# Tuning a minibinder for a DUF3575 domain-containing protein

The target is a DUF3575 domain-containing protein from a Flavobacteriaceae bacterium.

Target sequence: MKYYLVLLFTVSFYCALGQDNFVTKNLYKINLITPSIESELGLTNKTTLDFKLGTGLSISGGTGRKTDWSFFPFAEVQYRYFYNLEKRARKNKRTANNSGNYLALSTAIQSGKSMIGNANYAEKYFAAIGPIWGMQRSYKSGFSLNLSGGLGLGFSDLTSAKLITNISFSIGWVIGK

Starting binder: MQFYFSDDDDPETQLFELALLGVLYKLVKLLDKIDYNNDDNEKKAIEIIIRALSELFDSFRSLRRRQ

Predicted complex (target, then binder):
Amino acid sequence: MKYYLVLLFTVSFYCALGQDNFVTKNLYKINLITPSIESELGLTNKTTLDFKLGTGLSISGGTGRKTDWSFFPFAEVQYRYFYNLEKRARKNKRTANNSGNYLALSTAIQSGKSMIGNANYAEKYFAAIGPIWGMQRSYKSGFSLNLSGGLGLGFSDLTSAKLITNISFSIGWVIGK
Amino acid sequence: MQFYFSDDDDPETQLFELALLGVLYKLVKLLDKIDYNNDDNEKKAIEIIIRALSELFDSFRSLRRRQ
């Protein structure tokens, strides 16, 4: 049982090394939705490490209450594998600035204490880890979109791990390389 | 913007998750149609994204009015 898991990992690693189209070595971004800074570093020809530091949004309210918007400190690290850059290039699709689709392992943490707004959670932190699928597109001006979804384990200082769905999107601009 | 959902979320949150998935699915399909390397696609992409954000906001407001 243990050795074929190692074989699967080894085969995947070799396949990633043999590709012609490569991720961009370094990208620096600012995001508006929600506000954050992001750095994506090329590790191999098809893999990156993506760091995001910024904000998580919570929208709260209920029947008879005003909608309350709160922003919380948020950080995320993703290990991304871009699987379709070669195919996109052959089809004359944009690949610049890592415009492609990927699978990733996402790790994230959010403070339970807001930095903007009035909501605070009893939990001091929330954390999540799990596999995601994502779609990243950059355009001529540097405008950048990222969409992702997947499953994971979510937990806090007060609650044990439970299965969660992770859905995300962001928009911003590539501001440097 | 990150959303984390679980199966023990209240019904309003579960309905929002479905609306979000529906809008994001449509967004992916529309962006795929303009995914070729040409000069006008950025403007079209921004227009598609603004419409998707409007749909999400309208869905959020509609669900809160029901509850």
């Amino acid at each position: 049982m243990k050795y074929y898991l190692v074989l699967l990992f080894t085969v995947s690693f070799y396949c990633a090394l043999g590709q012609d189209n490569f991720v961009t070595k370094n990208l620096y971004k600012i995001n508006l939705i929600t506000p954050s800074i992001e750095s994506e570093l090329g590790l191999t020809n098809k893999t990156t490490l993506d760091f995001k530091l910024g904000t998580g949004l919570s929208i709260s309210g209920g029947t008879g209450r005003k909608t309350d918007w709160s922003f919380f400190p948020f950080a995320e690290v993703q290990y991304r594998y871009f699987y379709n850059l070669e195919k996109r290039a052959r089809k004359n699709k944009r690949t610049a600035n890592n415009s492609g689709n990927y699978l990733a392992l996402s790790t994230a943490i959010q403070s339970g204490k807001s930095m903007i707004g009035n909501a605070n959670y009893a939990e001091k932190y929330f954390a999540a880890i799990g596999p995601i699928w994502g779609m990243q597109r950059s355009y001529k001006s540097g405008f950048s979109l990222n969409l992702s979804g997947g499953l994971g384990l979510g937990f806090s200082d007060l609650t044990s791990a439970k299965l969660i769905t992770n859905i995300s999107f962001s928009i911003g601009w590539v501001i440097g390389k | 913007m990150q959303f984390y959902f679980s199966d023990d979320d209240d019904p309003e949150t579960q309905l929002f998750e479905l609306a979000l998935l529906g809008v994001l699915y449509k967004l992916v399909k529309l962006l795929d149609k303009i995914d070729y390397n040409n000069d006008d696609n950025e403007k079209k992409a921004i227009e598609i994204i603004i419409r998707a954000l409007s749909e999400l906001f309208d869905s959020f407001r509609s669900l809160r009015r029901r509850q």

All structures here are computed, and their effects on binding are predictions that no experiment has tested.

## Step 1: Q2->D, Y36->N, L56->I

Q: In the starting binder, our baseline, strand residue Q2 touches target F74, loop residue Y36 touches target K93, and helical L56 has no steady partner. Do these replacements weaken or strengthen the grip?

A: Neither; the predicted grip is essentially unchanged. N36 loses contact. D2 hydrogen-bonds to target S168, perhaps offsetting repulsion from nearby E76.

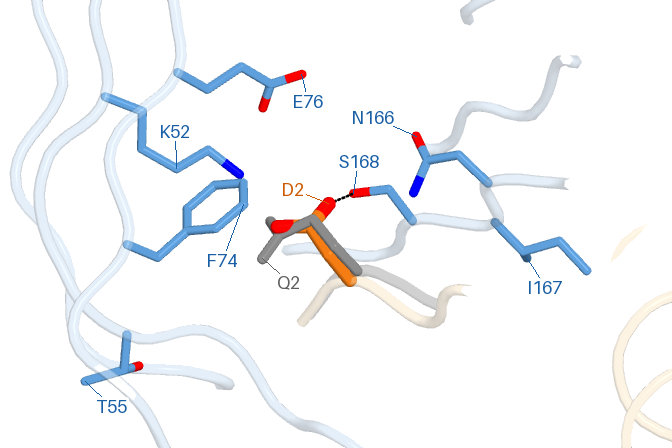
Q2->D (old side chain gray, new orange) near target F74, E76 and S168 (blue). Throughout, dashed lines are the polar contacts of just the one model drawn; some don't hold up in repeat predictions, and the text doesn't count them.

## Step 2: M1->L, E17->S, Y36->W, F60->I

Q: The binder's M1 meets target I33, T34, L57 and S168. Helical E17 grazes the target, while Y36 and F60 touch its K93 and I59. Should I expect binding to change?

A: Yes, for the worse, the prediction says. W36 gains partners, but L1 loses target I33 and S168, and I60 loses contact. Those losses may outweigh the gain.

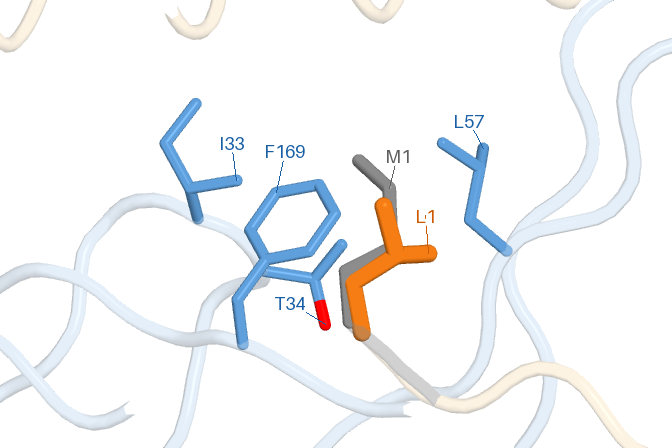
M1->L near target I33, T34, L57 and F169.

## Step 3: Q2->Y, L31->M, R64->H

Q: Binder Q2 touches target F74, while helical L31 and R64 touch target M135 and G61. In which direction do these replacements push binding?

A: Downward, as modelled. Y2 hydrogen-bonds to target K52 and E76, and M31 adds packing. H64 loses contact, a possible cost, though the contacts hardly explain the decline.

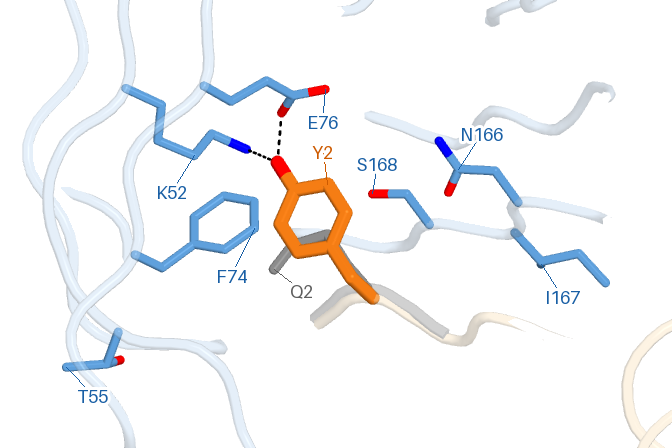
Q2->Y near target K52, F74 and E76.

## Step 4: D35->N, I46->A, L53->Y, F57->M

Q: Loop residue D35 forms salt bridges with target R88 and R137. On the binder's second helix, I46 and L53 meet target F143 and F169, while F57 is unengaged. Does the grip weaken or strengthen?

A: It is predicted to weaken greatly. Neutral N35 hydrogen-bonds to target R88 but forms neither salt bridge, and A46 and Y53 disengage. Lost charge pairing and hydrophobic packing probably both matter.

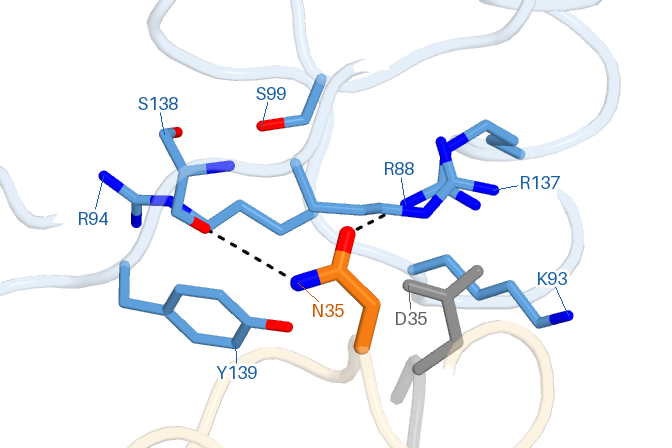
D35->N near target R88, R94 and R137.

## Step 5: L20->T, D35->Q, E42->Y

Q: Binder L20, on the first helix, rests on target I167. D35 pairs with the target's arginines, and second-helix E42 hydrogen-bonds to target K140 and S141. Will binding stay intact?

A: No, it is predicted to be far worse, with no reliable placement of the binder. Removing two acidic anchors may be responsible.

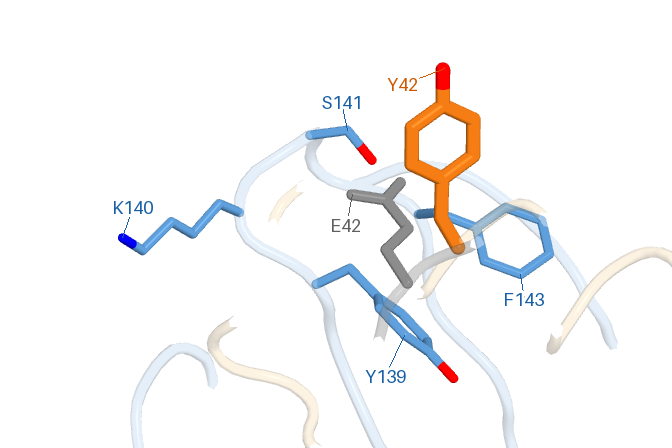
E42->Y near target Y139, K140 and S141.

## Step 6: Q2->H, Y4->F, N37->P

Q: On the binder's strand, Q2 meets target F74 and Y4 meets target A128, I164 and N166. Loop residue N37 shares a backbone hydrogen bond with target N92. Which way does binding move?

A: Nowhere; the prediction stays put, as does the baseline. H2 hydrogen-bonds to target E76, while P37 loses the backbone bond. F4 keeps tyrosine's partners, suggesting the hydroxyl is dispensable.

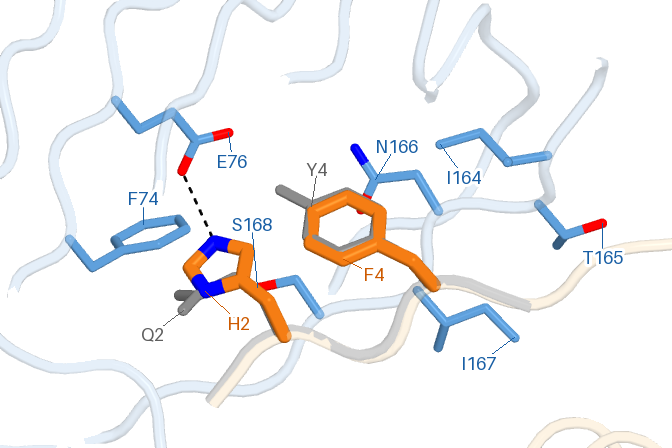
Q2->H and Y4->F near target F74, E76 and I164.

## Step 7: Q2->K, N41->Y, E42->G, R64->K

Q: Binder Q2 and R64 touch target F74 and G61, N41 grazes target Y139, and E42 holds the target's K140–S141 loop. Is the grip weaker or stronger afterward?

A: Weaker, by prediction. K2 forms a salt bridge with target E76 and Y41 leans on target Y139, but K64 disengages. Glycine cannot supply E42's side-chain hydrogen bonds, a likely cost.

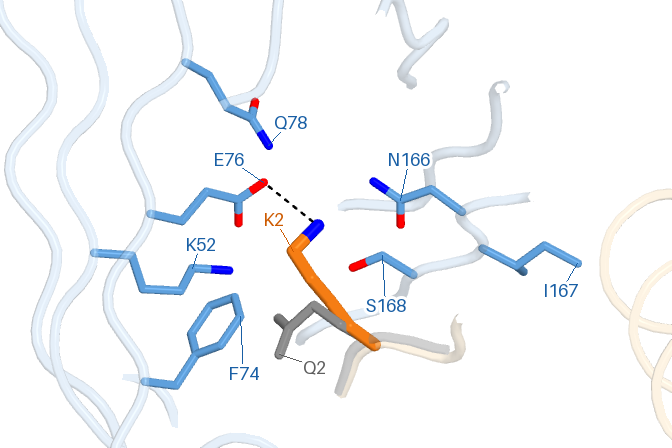
Q2->K near target F74 and E76.

## Step 8: Y4->F, D32->Y, F60->Y

Q: Binder Y4 lies against target I164, first-helix D32 pairs with target R137, and F60 touches target I59. Should I expect binding to change?

A: No, modelled binding stays intact, and the baseline stands. F4 adds target F74, Y32 trades its salt bridge for target N101 and M135, and Y60 shifts to target W69. These contacts may compensate for the lost charge.

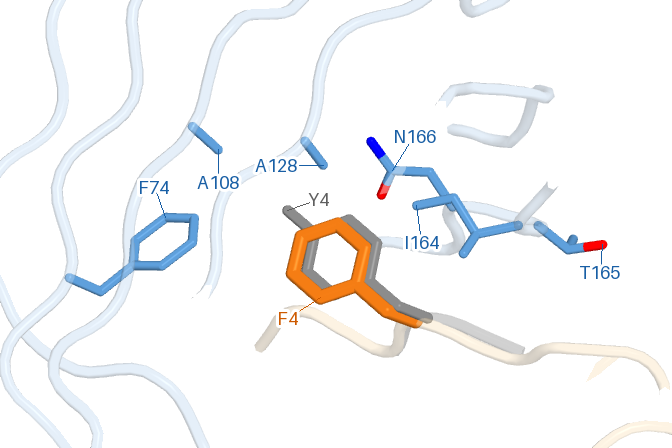
Y4->F near target F74, A128 and I164.

## Step 9: F3->L, Y4->D, E42->R

Q: Binder F3 pairs with the target's strand at I167, Y4 covers target A128 and I164, and E42 holds target K140 and S141. Where do these replacements push binding?

A: Sharply downward in the prediction, leaving no trustworthy bound structure. An acid on a hydrophobic patch and an arginine near target K140 are both plausible causes.

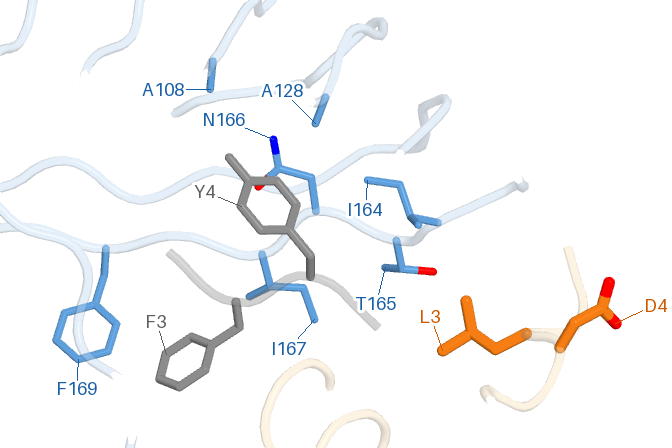
Y4->D and F3->L, laid onto the baseline's pose, near target I164 and I167.

## Step 10: Q2->H, V28->I, I49->A

Q: Binder Q2 touches target F74, first-helix V28 touches target M135, and second-helix I49 meets target F143 and L145. Do these replacements loosen or tighten the grip?

A: They tighten the predicted grip, and all three enter the baseline. H2 still touches target F74, while the larger I28 reaches target W133, M135 and L147. A49 keeps target L145, and binder L53 gains target I33 and I171. The helices may seat better, though no replacement can be credited alone.

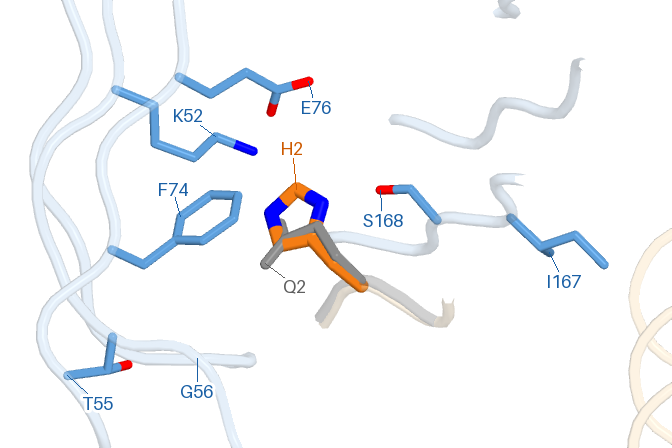
Q2->H near target K52, F74 and E76.

## Step 11: Y4->F, L27->A, N41->A, R61->E

Q: Binder Y4 covers target A128, I164 and N166. On the helices, L27 meets target L147 and F169, N41 grazes target Y139, and R61 is unengaged. Will binding stay as it is?

A: It is predicted to improve, and all four carry forward. F4 keeps its partners, and A27 and A41 make only glancing contact. E61 hydrogen-bonds to target W69, E17 bonds to target T165, and L24 gains target L147. Trimming position 27 may let its neighbors settle closer.

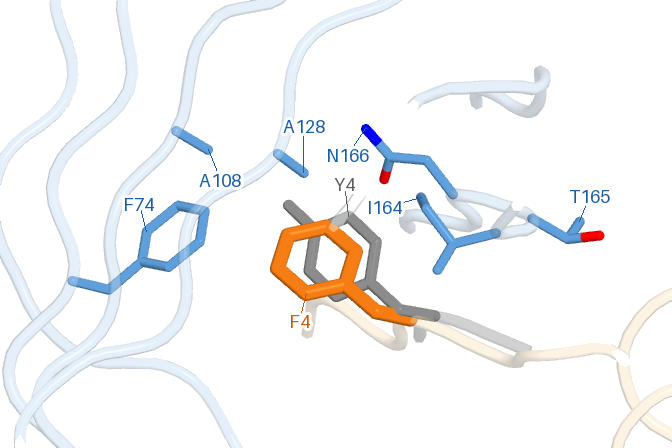
Y4->F near target A128, I164 and N166.

## Step 12: F3->L, S6->A, N37->D, Q67->N

Q: Binder F3 now rests on target L57 and I59. In the loops, S6 touches target K162, N37 grazes target N92, and Q67 hydrogen-bonds to target T67. Which way does binding go?

A: Downward, as computed, despite a salt bridge from D37 to target R94. L3 keeps its backbone pairing but loses the ring's packing, a likely cost.

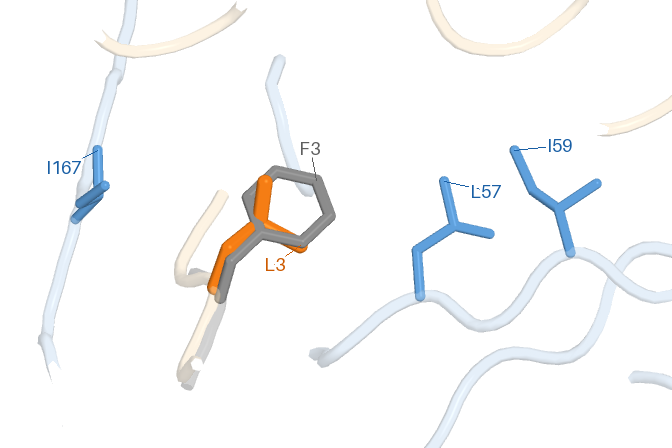
F3->L near target L57, I59 and I167.

## Step 13: F3->M, F4->Y, F60->I, E61->F

Q: Binder F3 and F60 share target L57 and I59, F4 covers target I164, and E61 bonds to target W69. Does the grip weaken or strengthen?

A: The modelled grip weakens. Y4 keeps its partners, but M3 and I60 both leave target L57 and I59, and F61 loses the hydrogen bond. That patch seems to prefer aromatic rings.

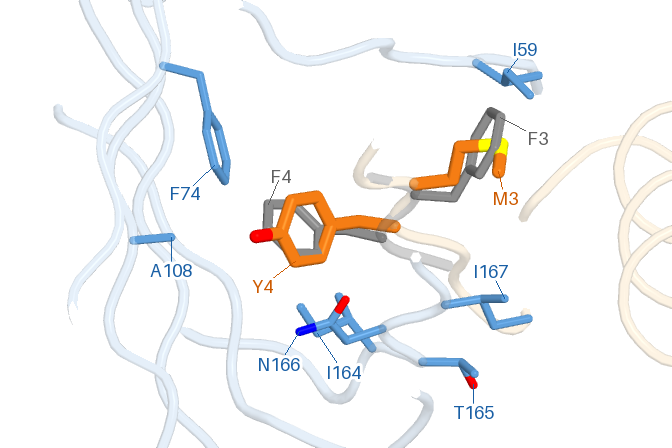
F4->Y and F3->M near target I59, I164 and I167.

## Step 14: H2->R, L24->I, A41->Q, F60->L

Q: Binder H2 now hydrogen-bonds to target E76 and S168, L24 meets target L147 and F169, A41 grazes target Y139, and F60 spans target L57, I59, T67 and W69. Should I expect binding to hold?

A: No, the prediction is much worse, and no dependable complex emerges. Losing F60's ring or adding a beta-branched residue to the first helix might contribute, but contacts cannot settle it.

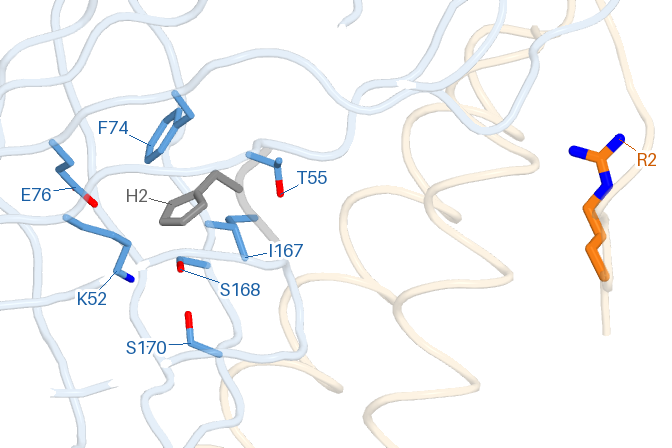
H2->R, laid onto the baseline's pose, near target K52, E76 and S168.

## Step 15: H2->Y, I28->E, A45->V, R64->N

Q: Binder H2 bonds to target E76. On the helices, I28 meets target W133 and M135, A45 meets target Y139, and R64 meets target T67 and D68. In which direction is binding pushed?

A: Steeply downward, by prediction. Y2 bonds to target K52 and E76 and V45 adds target F143, but E28 loses target W133 and N64 nearly disengages. A charge against a hydrophobic surface is probably costly.

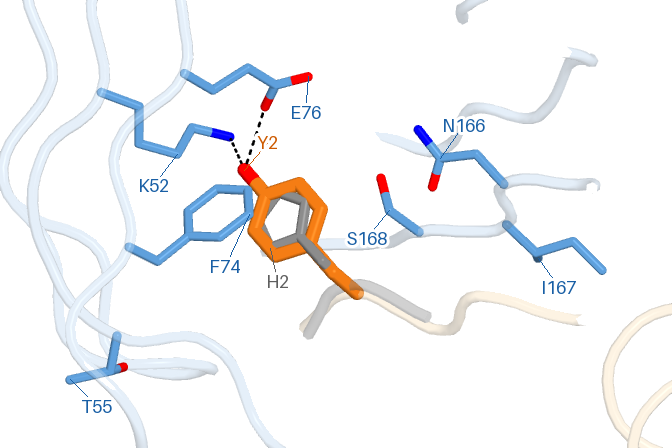
H2->Y near target K52, F74 and E76.

## Step 16: F4->I, S6->Y, A45->V

Q: Binder F4 covers target A128, I164 and N166, while S6 and A45 touch target K162 and Y139. Is the grip weakened or strengthened?

A: Weakened, as modelled. Y6 adds target I164 and V45 keeps its partner, but I4 loses target A128, and binder M1 and E17 each lose a hydrogen bond. The strand may sit less well without the ring.

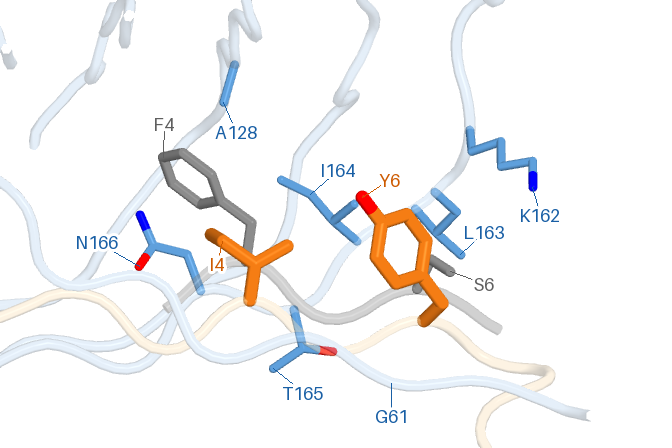
F4->I and S6->Y near target A128, K162 and I164.

## What this target wants

The best design is the step 11 baseline, carrying Q2->H, Y4->F, L27->A, V28->I, N41->A, I49->A and R61->E.

Final binder: MHFFFSDDDDPETQLFELALLGVLYKAIKLLDKIDYNNDDAEKKAIEIAIRALSELFDSFESLRRRQ

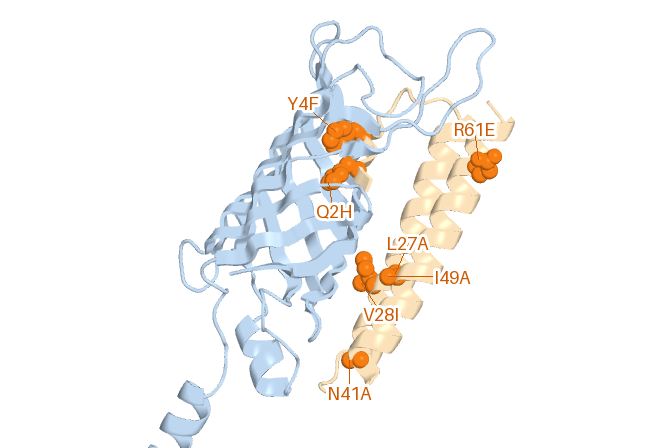
The final complex, with the target pale blue, the binder pale orange and changed side chains as orange spheres.

The predictions favor a binder strand whose positions 1, 3 and 5 pair with the backbone of target F169, I167 and T165, with aromatic rings at 3 and 4. They favor hydrophobic helix faces, with I28 against target W133 and M135, a ring at 60, and room for alanine at 27 and 49. Acids at 35 and 42 anchor the binder to the target's arginines and its K140–S141 loop.

Because replacements come in groups, individual blame is uncertain. Still, the predictions argue against removing those acids or rings, replacing R64, or putting an acid at binder position 4 or 28.